Designing a nanobody against a RelE/ParE family toxin

The nanobody covers a largely helical surface of a type II toxin-antitoxin system RelE/ParE family toxin, where hydrophobic side chains lie among charged ones. All structures here are computer models, and all binding effects are predicted from them rather than measured.

Target sequence: MPTFKKEALRLSEWVVKEHPDFFKDLDKISTNNLGIFYKKKQKIKQNPLRFKHLSGGPNCYREAITDNIRLVYYVKSNVIWLLTIGRHNDAYKNYVKRLHSLREKLE

Starting binder: EVQLVESGGGLVQPGGSLTLSCAASGFIFSISHMAWYRQAPGKKRELVAAITSGGKTAYMDSVKGRFTISRDNAKNSVYLQMNSLRAEDTAVYYCARSGFVSGGSESWGQGTLVTVSS

Numbering is sequential along each chain, with no antibody scheme. At the start, the binder's CDR1 loop rests on target F23 and L26, CDR2 covers target L26, D27, I29, L34 and Y38, and CDR3 reaches target P20 and K41.

1. Suppose S53K/T57M were introduced into the binder. What would happen to its binding? It is predicted to weaken. In CDR2, S53 hydrogen-bonds to target D27, while T57 only grazes target T31 and L34. The variant cannot be placed reliably. Lysine complements aspartate in charge, but may be too long to replace serine here.

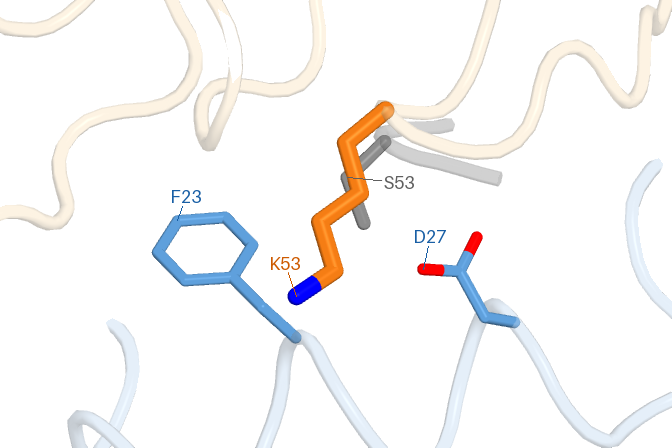
S53K beside target F23 and D27, with the old side chain gray, the new one orange and target residues blue. Dashes in these pictures mark polar contacts in a single prediction; the text counts only contacts that most of the models share.

2. If V101Y/G104D were adopted, would it be worth keeping? Not especially; predicted binding barely changes. In CDR3, V101 just brushes target W81, whereas tyrosine lies against target P20, L102 and K105 and forms a backbone hydrogen bond with target E18. Binder position 104 skims target K17 either way. The added contacts leave the flat result unexplained.

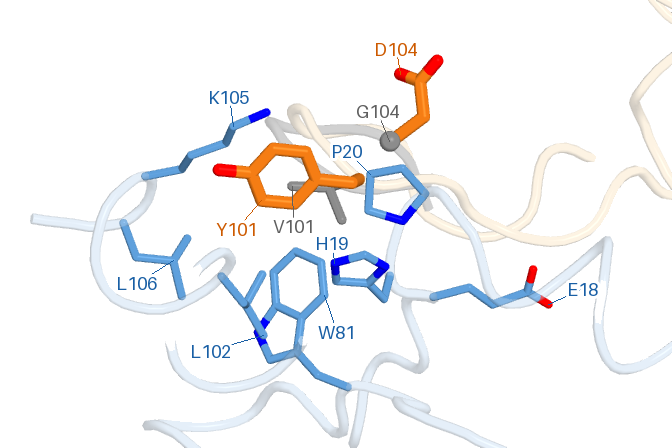
V101Y/G104D with target E18, P20, W81, L102 and K105.

3. If H33E/F100S were made, would binding suffer? Yes, it is expected to. H33 in CDR1 sits against target F23 and L26, and F100 in CDR3 against target P20. No dependable pose emerges afterward. A carboxylate may be unwelcome on that hydrophobic patch near target D27, although the two swaps cannot be separated.

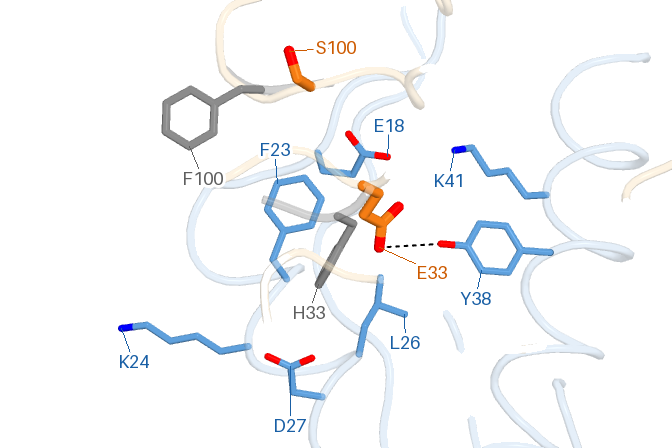
H33E/F100S with target E18, F23, L26, D27 and Y38.

4. Does the G99H/G103D variant hold the target more tightly? Seemingly not; its modelled grip loosens. Both CDR3 glycines make only glancing contact, G99 with target V16 and E18, and G103 with target K17. The variant's placement is uncertain. Perhaps the loop needs glycine's flexibility or small size at one of these sites.

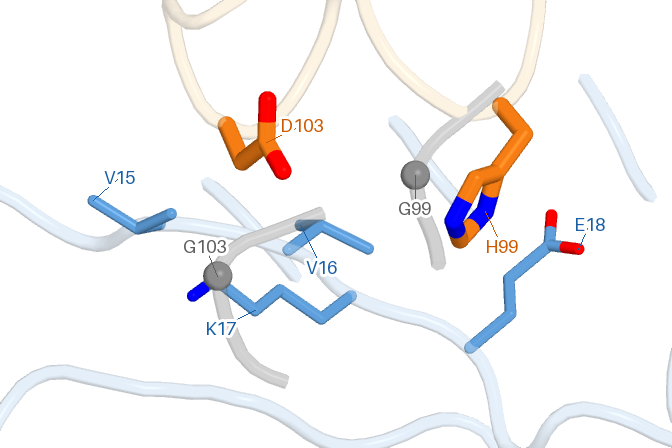
G99H/G103D with target V15, V16, K17 and E18.

5. Does V101F/G103Q give better affinity than the running best has? No, predicted affinity is about equal. Binder position 101 goes from brushing target W81 to resting on W81, K105 and L106, while position 103 loses its faint contact with target K17. A gain and a loss may cancel, or neither swap may matter much here.

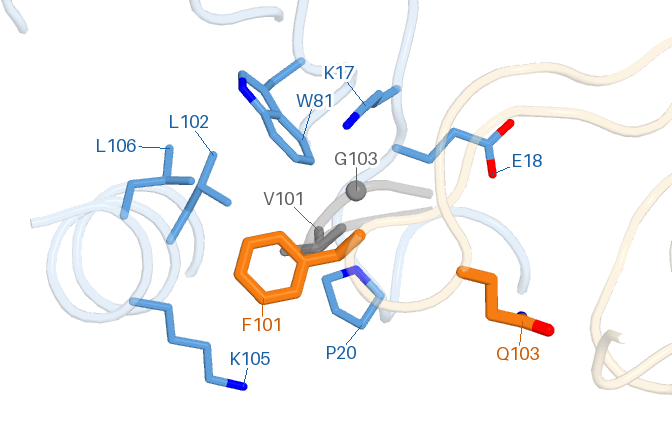
V101F/G103Q with target K17, W81, K105 and L106.

6. Suppose F100G/S105G were introduced. What would happen to binding? It is predicted to improve, and this becomes the running best. Binder F100 leans on target P20, while its replacement only grazes target E18 and P20. Binder position 105 stays lightly against target V16 and K17. The contacts do not explain the gain, though a more flexible CDR3 might settle more comfortably.

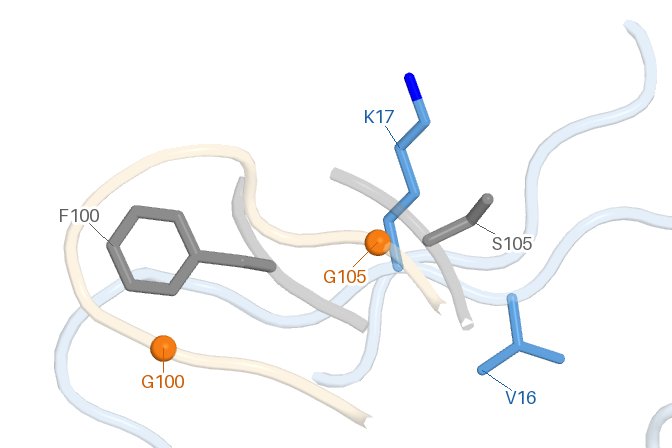
F100G/S105G with target V16 and K17, the old binder laid onto the new pose.

7. If G54S/A58H were adopted, would it be worth keeping? No, computed binding declines. In CDR2, S54 keeps the backbone hydrogen bond to target D27 and adds another through its side chain. Binder H58 extends alanine's contact with target L34 to G35 and Y38. The extra contacts do not account for the decline; possibly the turn at binder position 54 favors glycine's backbone angles.

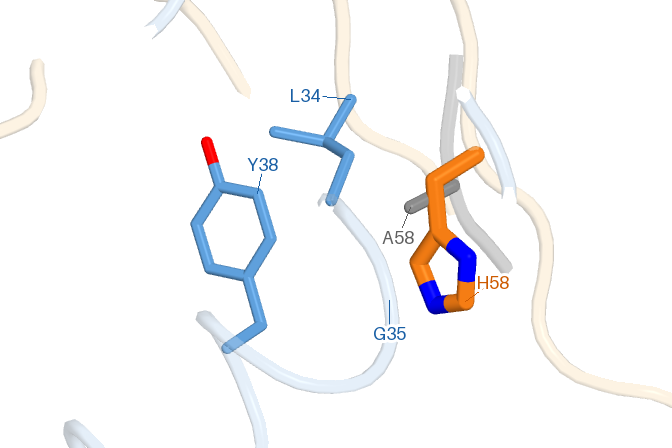
A58H with target L34, G35 and Y38.

8. If T57Y/G99Y were made, would binding suffer? Yes, according to the prediction. Light touches become fuller contacts, with binder Y57 against target T31 and binder Y99 against target E18 and P20, so the cause is not evident. Trial 4 also replaces G99 and also loses ground, hinting that bulk is unwelcome there, but neither trial isolates it.

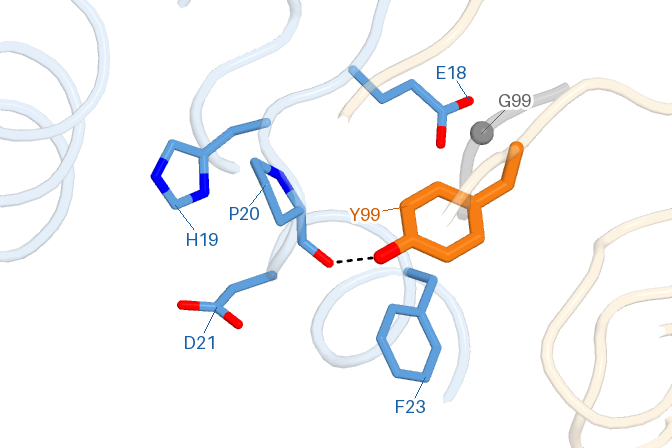
G99Y with target E18, H19, P20, D21 and F23.

9. Does the S53K/E106D variant hold the target more tightly? Seemingly not; its predicted grip loosens greatly. Binder S53 hydrogen-bonds to target D27, and E106 in CDR3 forms salt bridges with target K41 and K45. The variant has no trustworthy pose. Aspartate keeps the charge but is one carbon shorter and may fall short of the lysines, though S53K is also suspect.

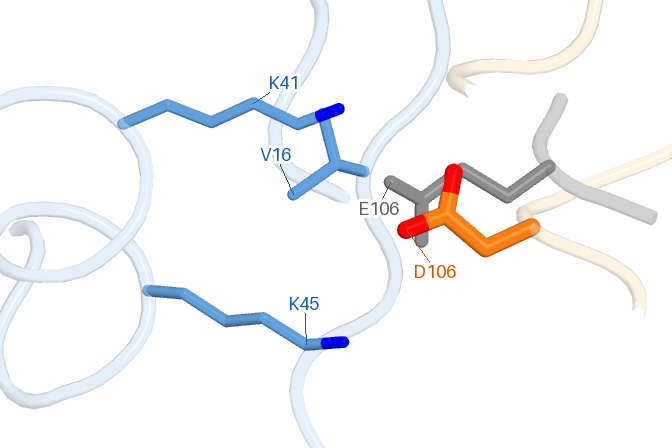
E106D with target V16, K41 and K45.

10. Does G105F/E106W give better affinity than the running best has? No, far poorer predicted affinity. Binder G105 skims target V16 and K17, next to the E106 salt bridges. With two large rings here, the binder cannot be positioned with confidence. Tryptophan offers no negative charge to target K41 and K45, and phenylalanine may crowd the target strand.

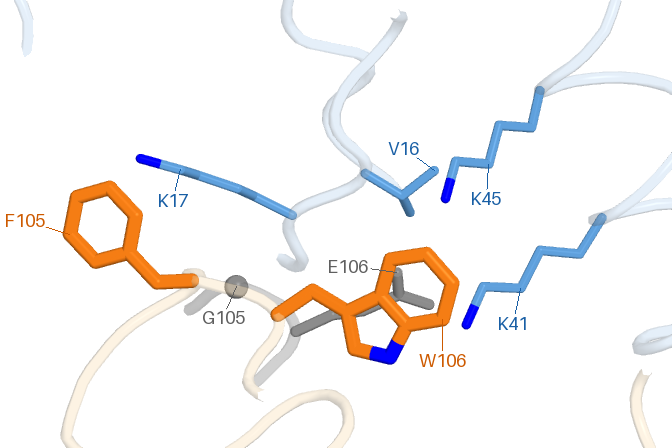
G105F/E106W with target V16, K17, K41 and K45, the variant laid onto the earlier design's pose.

11. Suppose S53K/G100I were introduced. What would happen to binding? It is expected to weaken sharply. The swaps remove the serine that bonds to target D27 and put a branched side chain where glycine grazes target E18 and P20. As in trials 1 and 9, no reliable pose results. That pattern points toward S53K, although isoleucine may also stiffen CDR3.

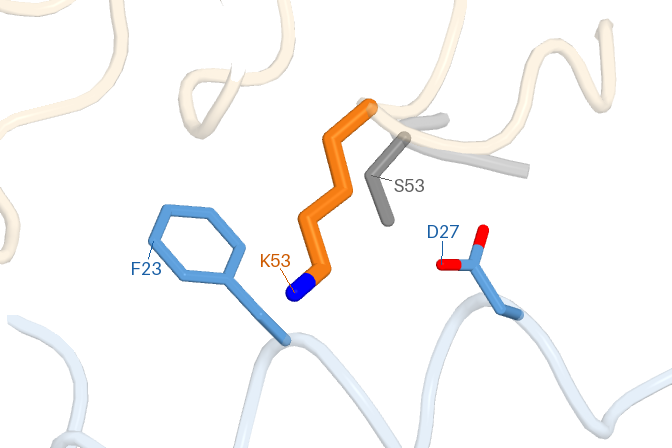
S53K with target F23 and D27.

12. If G54K/G104Y were adopted, would it be worth keeping? No, modelled binding declines. Binder G104 only skims target K17 and E18, whereas tyrosine hydrogen-bonds to target E18 and K105 and lies against H19, P20 and W81. Binder D61 also gains a salt bridge to target K39. However, binder positions 52 and 54 lose their hydrogen bonds to target D27, and binder I31 leaves target F23. Those losses plausibly outweigh the gains.

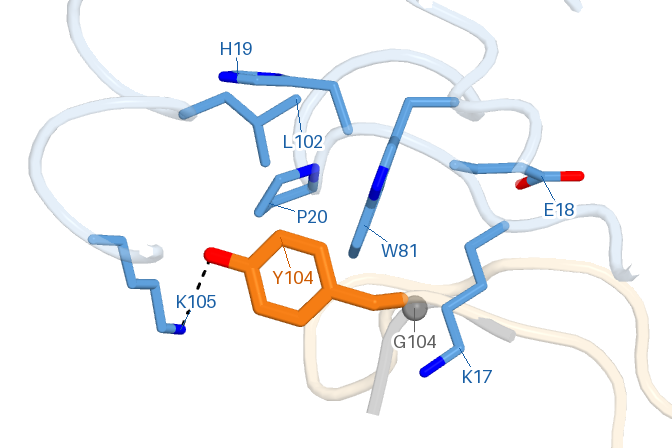
G104Y with target E18, H19, P20, W81 and K105.

13. If H33F/G104Y were made, would binding suffer? Yes, it is predicted to. Binder F33 covers target F23 and L26 as histidine does, and this time Y104 merely brushes target K17. Binder D61 again pairs with target K39, but binder T52 and S53 lose their bonds to target D27, and I31 slips off target F23. A disturbed hold on D27 is again a possible cause.

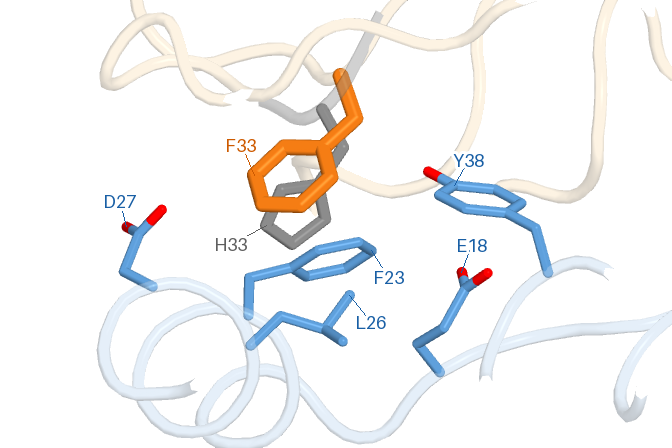
H33F with target E18, F23, L26, D27 and Y38.

14. Does the F29S/V101F variant hold the target more tightly? Seemingly yes, as modelled, and it becomes the running best. Binder V101 only grazes target P20 and F23, whereas phenylalanine nestles against target P20, W81, L102 and K105. Binder H33 gains contacts with target E18 and Y38, though S53 loses its bond to target D27. Position 29 in CDR1 makes no steady contact either way, so the ring is the likelier contributor. Trial 5 shows, however, that V101F does not guarantee a gain.

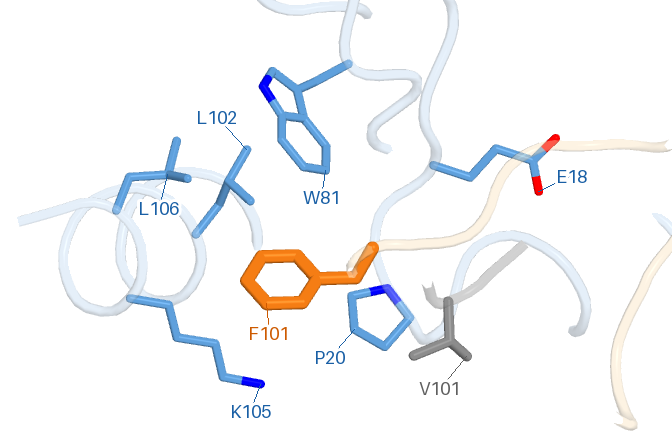
V101F with target P20, W81, L102 and K105, the old binder laid onto the new pose.

15. Does A50M/S98H give better affinity than the running best has? No, computed affinity is much poorer. A50 in CDR2 sits against target Y38, and S98 in CDR3 lightly meets target E18. The variant finds no convincing pose. Both swaps enlarge small residues facing the target, so either might push the surfaces apart.

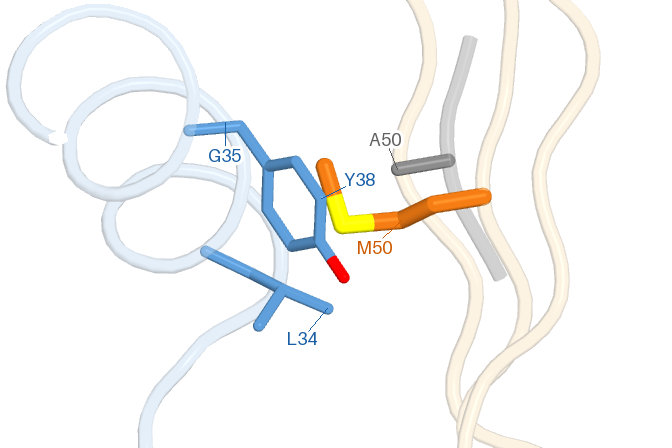
A50M with target L34, G35 and Y38.

16. Suppose S98G/F101L were introduced. What would happen to binding? It is predicted to weaken. Leucine gives up the ring's contacts with target W81, L102 and K105 and scarcely reaches P20. Binder position 98 still grazes target E18. Binder S53 regains its bond to target D27, but G103 loses one to target K17. This suggests that the patch favors a broad aromatic face, although S98G may share responsibility.

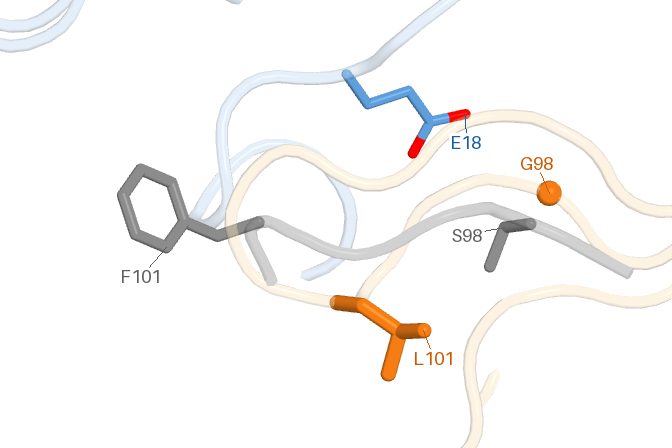
S98G/F101L with target E18, the old binder laid onto the new pose.

17. If A58H/G100S were adopted, would it be worth keeping? Yes, predicted binding improves, making this the running best. Binder H58 keeps alanine's contact with target L34, adds G35 and hydrogen-bonds to the backbone of target T31. Binder position 100 skims target K17 and E18 either way, and S53 recovers its bond to target D27. Histidine's new bond may help. Its poorer showing in trial 7 could reflect G54S or the different background.

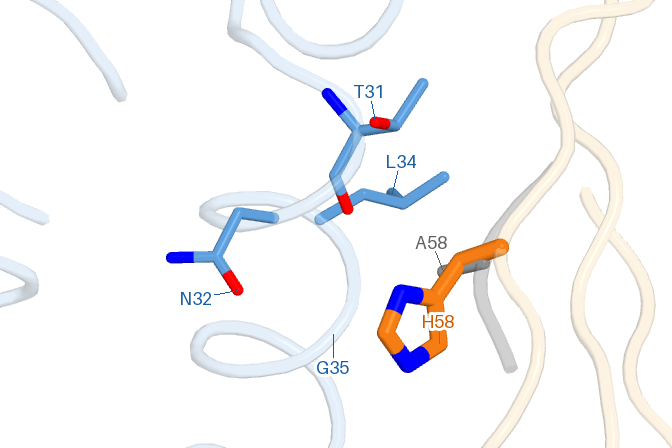
A58H with target T31, N32, L34 and G35.

18. If G104Q/G105F were made, would binding suffer? Yes, it is predicted to suffer severely. Binder position 104 still just brushes target K17, while F105 presses on target V15 and K17, which glycine only skims. Binder E106 loses its backbone hydrogen bond with target V16, and binder H33 and T52 lose contact with target F23 and L26, respectively. The ring may wedge CDR3 away from the strand, which would also fit trial 10.

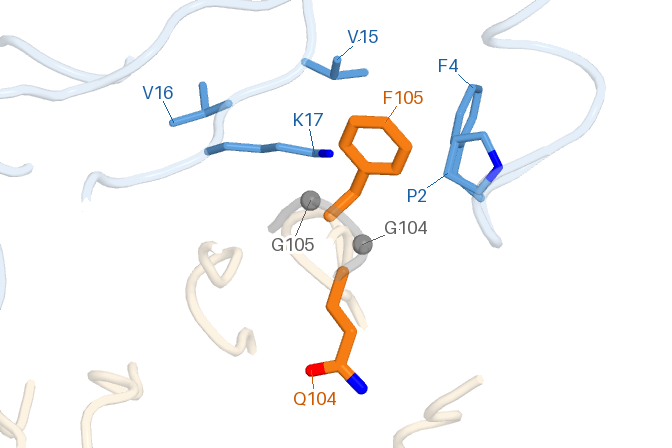
G104Q/G105F with target P2, F4, V15, V16 and K17.

The best design overall comes from trial 17. It carries F29S/A58H/F100S/V101F/S105G and is predicted to bind far better than the starting nanobody.

Final binder: EVQLVESGGGLVQPGGSLTLSCAASGFISSISHMAWYRQAPGKKRELVAAITSGGKTHYMDSVKGRFTISRDNAKNSVYLQMNSLRAEDTAVYYCARSGSFSGGGESWGQGTLVTVSS

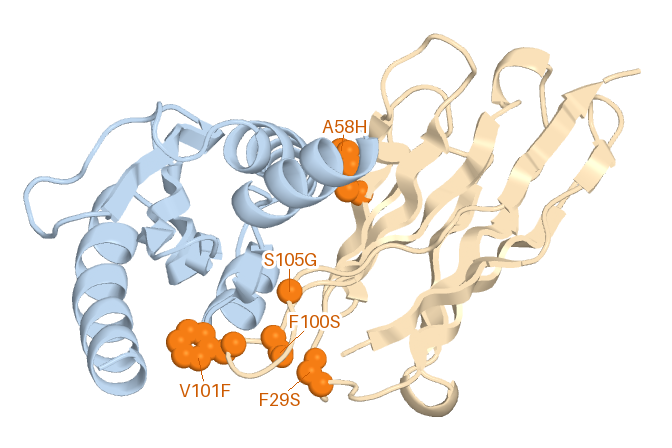
The final complex, with the target pale blue, the binder pale orange and side chains that differ from the start as orange spheres.

On this target, the predictions favor a CDR2 that surrounds target D27 with hydrogen bonds, using short hydroxyl side chains at T52 and S53, the backbone of G54, and K56 reaching to the target backbone. Histidine at binder position 58 can add a bond to target T31. Binder H33 combines packing on target F23 and L26 with hydrogen bonds to E18 and Y38, a role suited to a polar ring. Binder I31 also covers target F23, while L47 and the small A35 and A50 fit against target Y38.

In CDR3, the predictions favor phenylalanine at 101 against target P20, W81, L102 and K105, and glutamate at 106 to bridge target K41 and K45. Glycine or serine at 98 to 100 and 103 to 105 appears to let the loop's backbone bond with the target strand from V16 to E18.

The predictions disfavor variants that put lysine at binder position 53, replace H33, G54 or E106, or add bulk at 50, 98, 99 or 105. Because every swap comes paired with another, these preferences remain inferences. Extra contact alone is a poor guide, especially when it costs existing hydrogen bonds.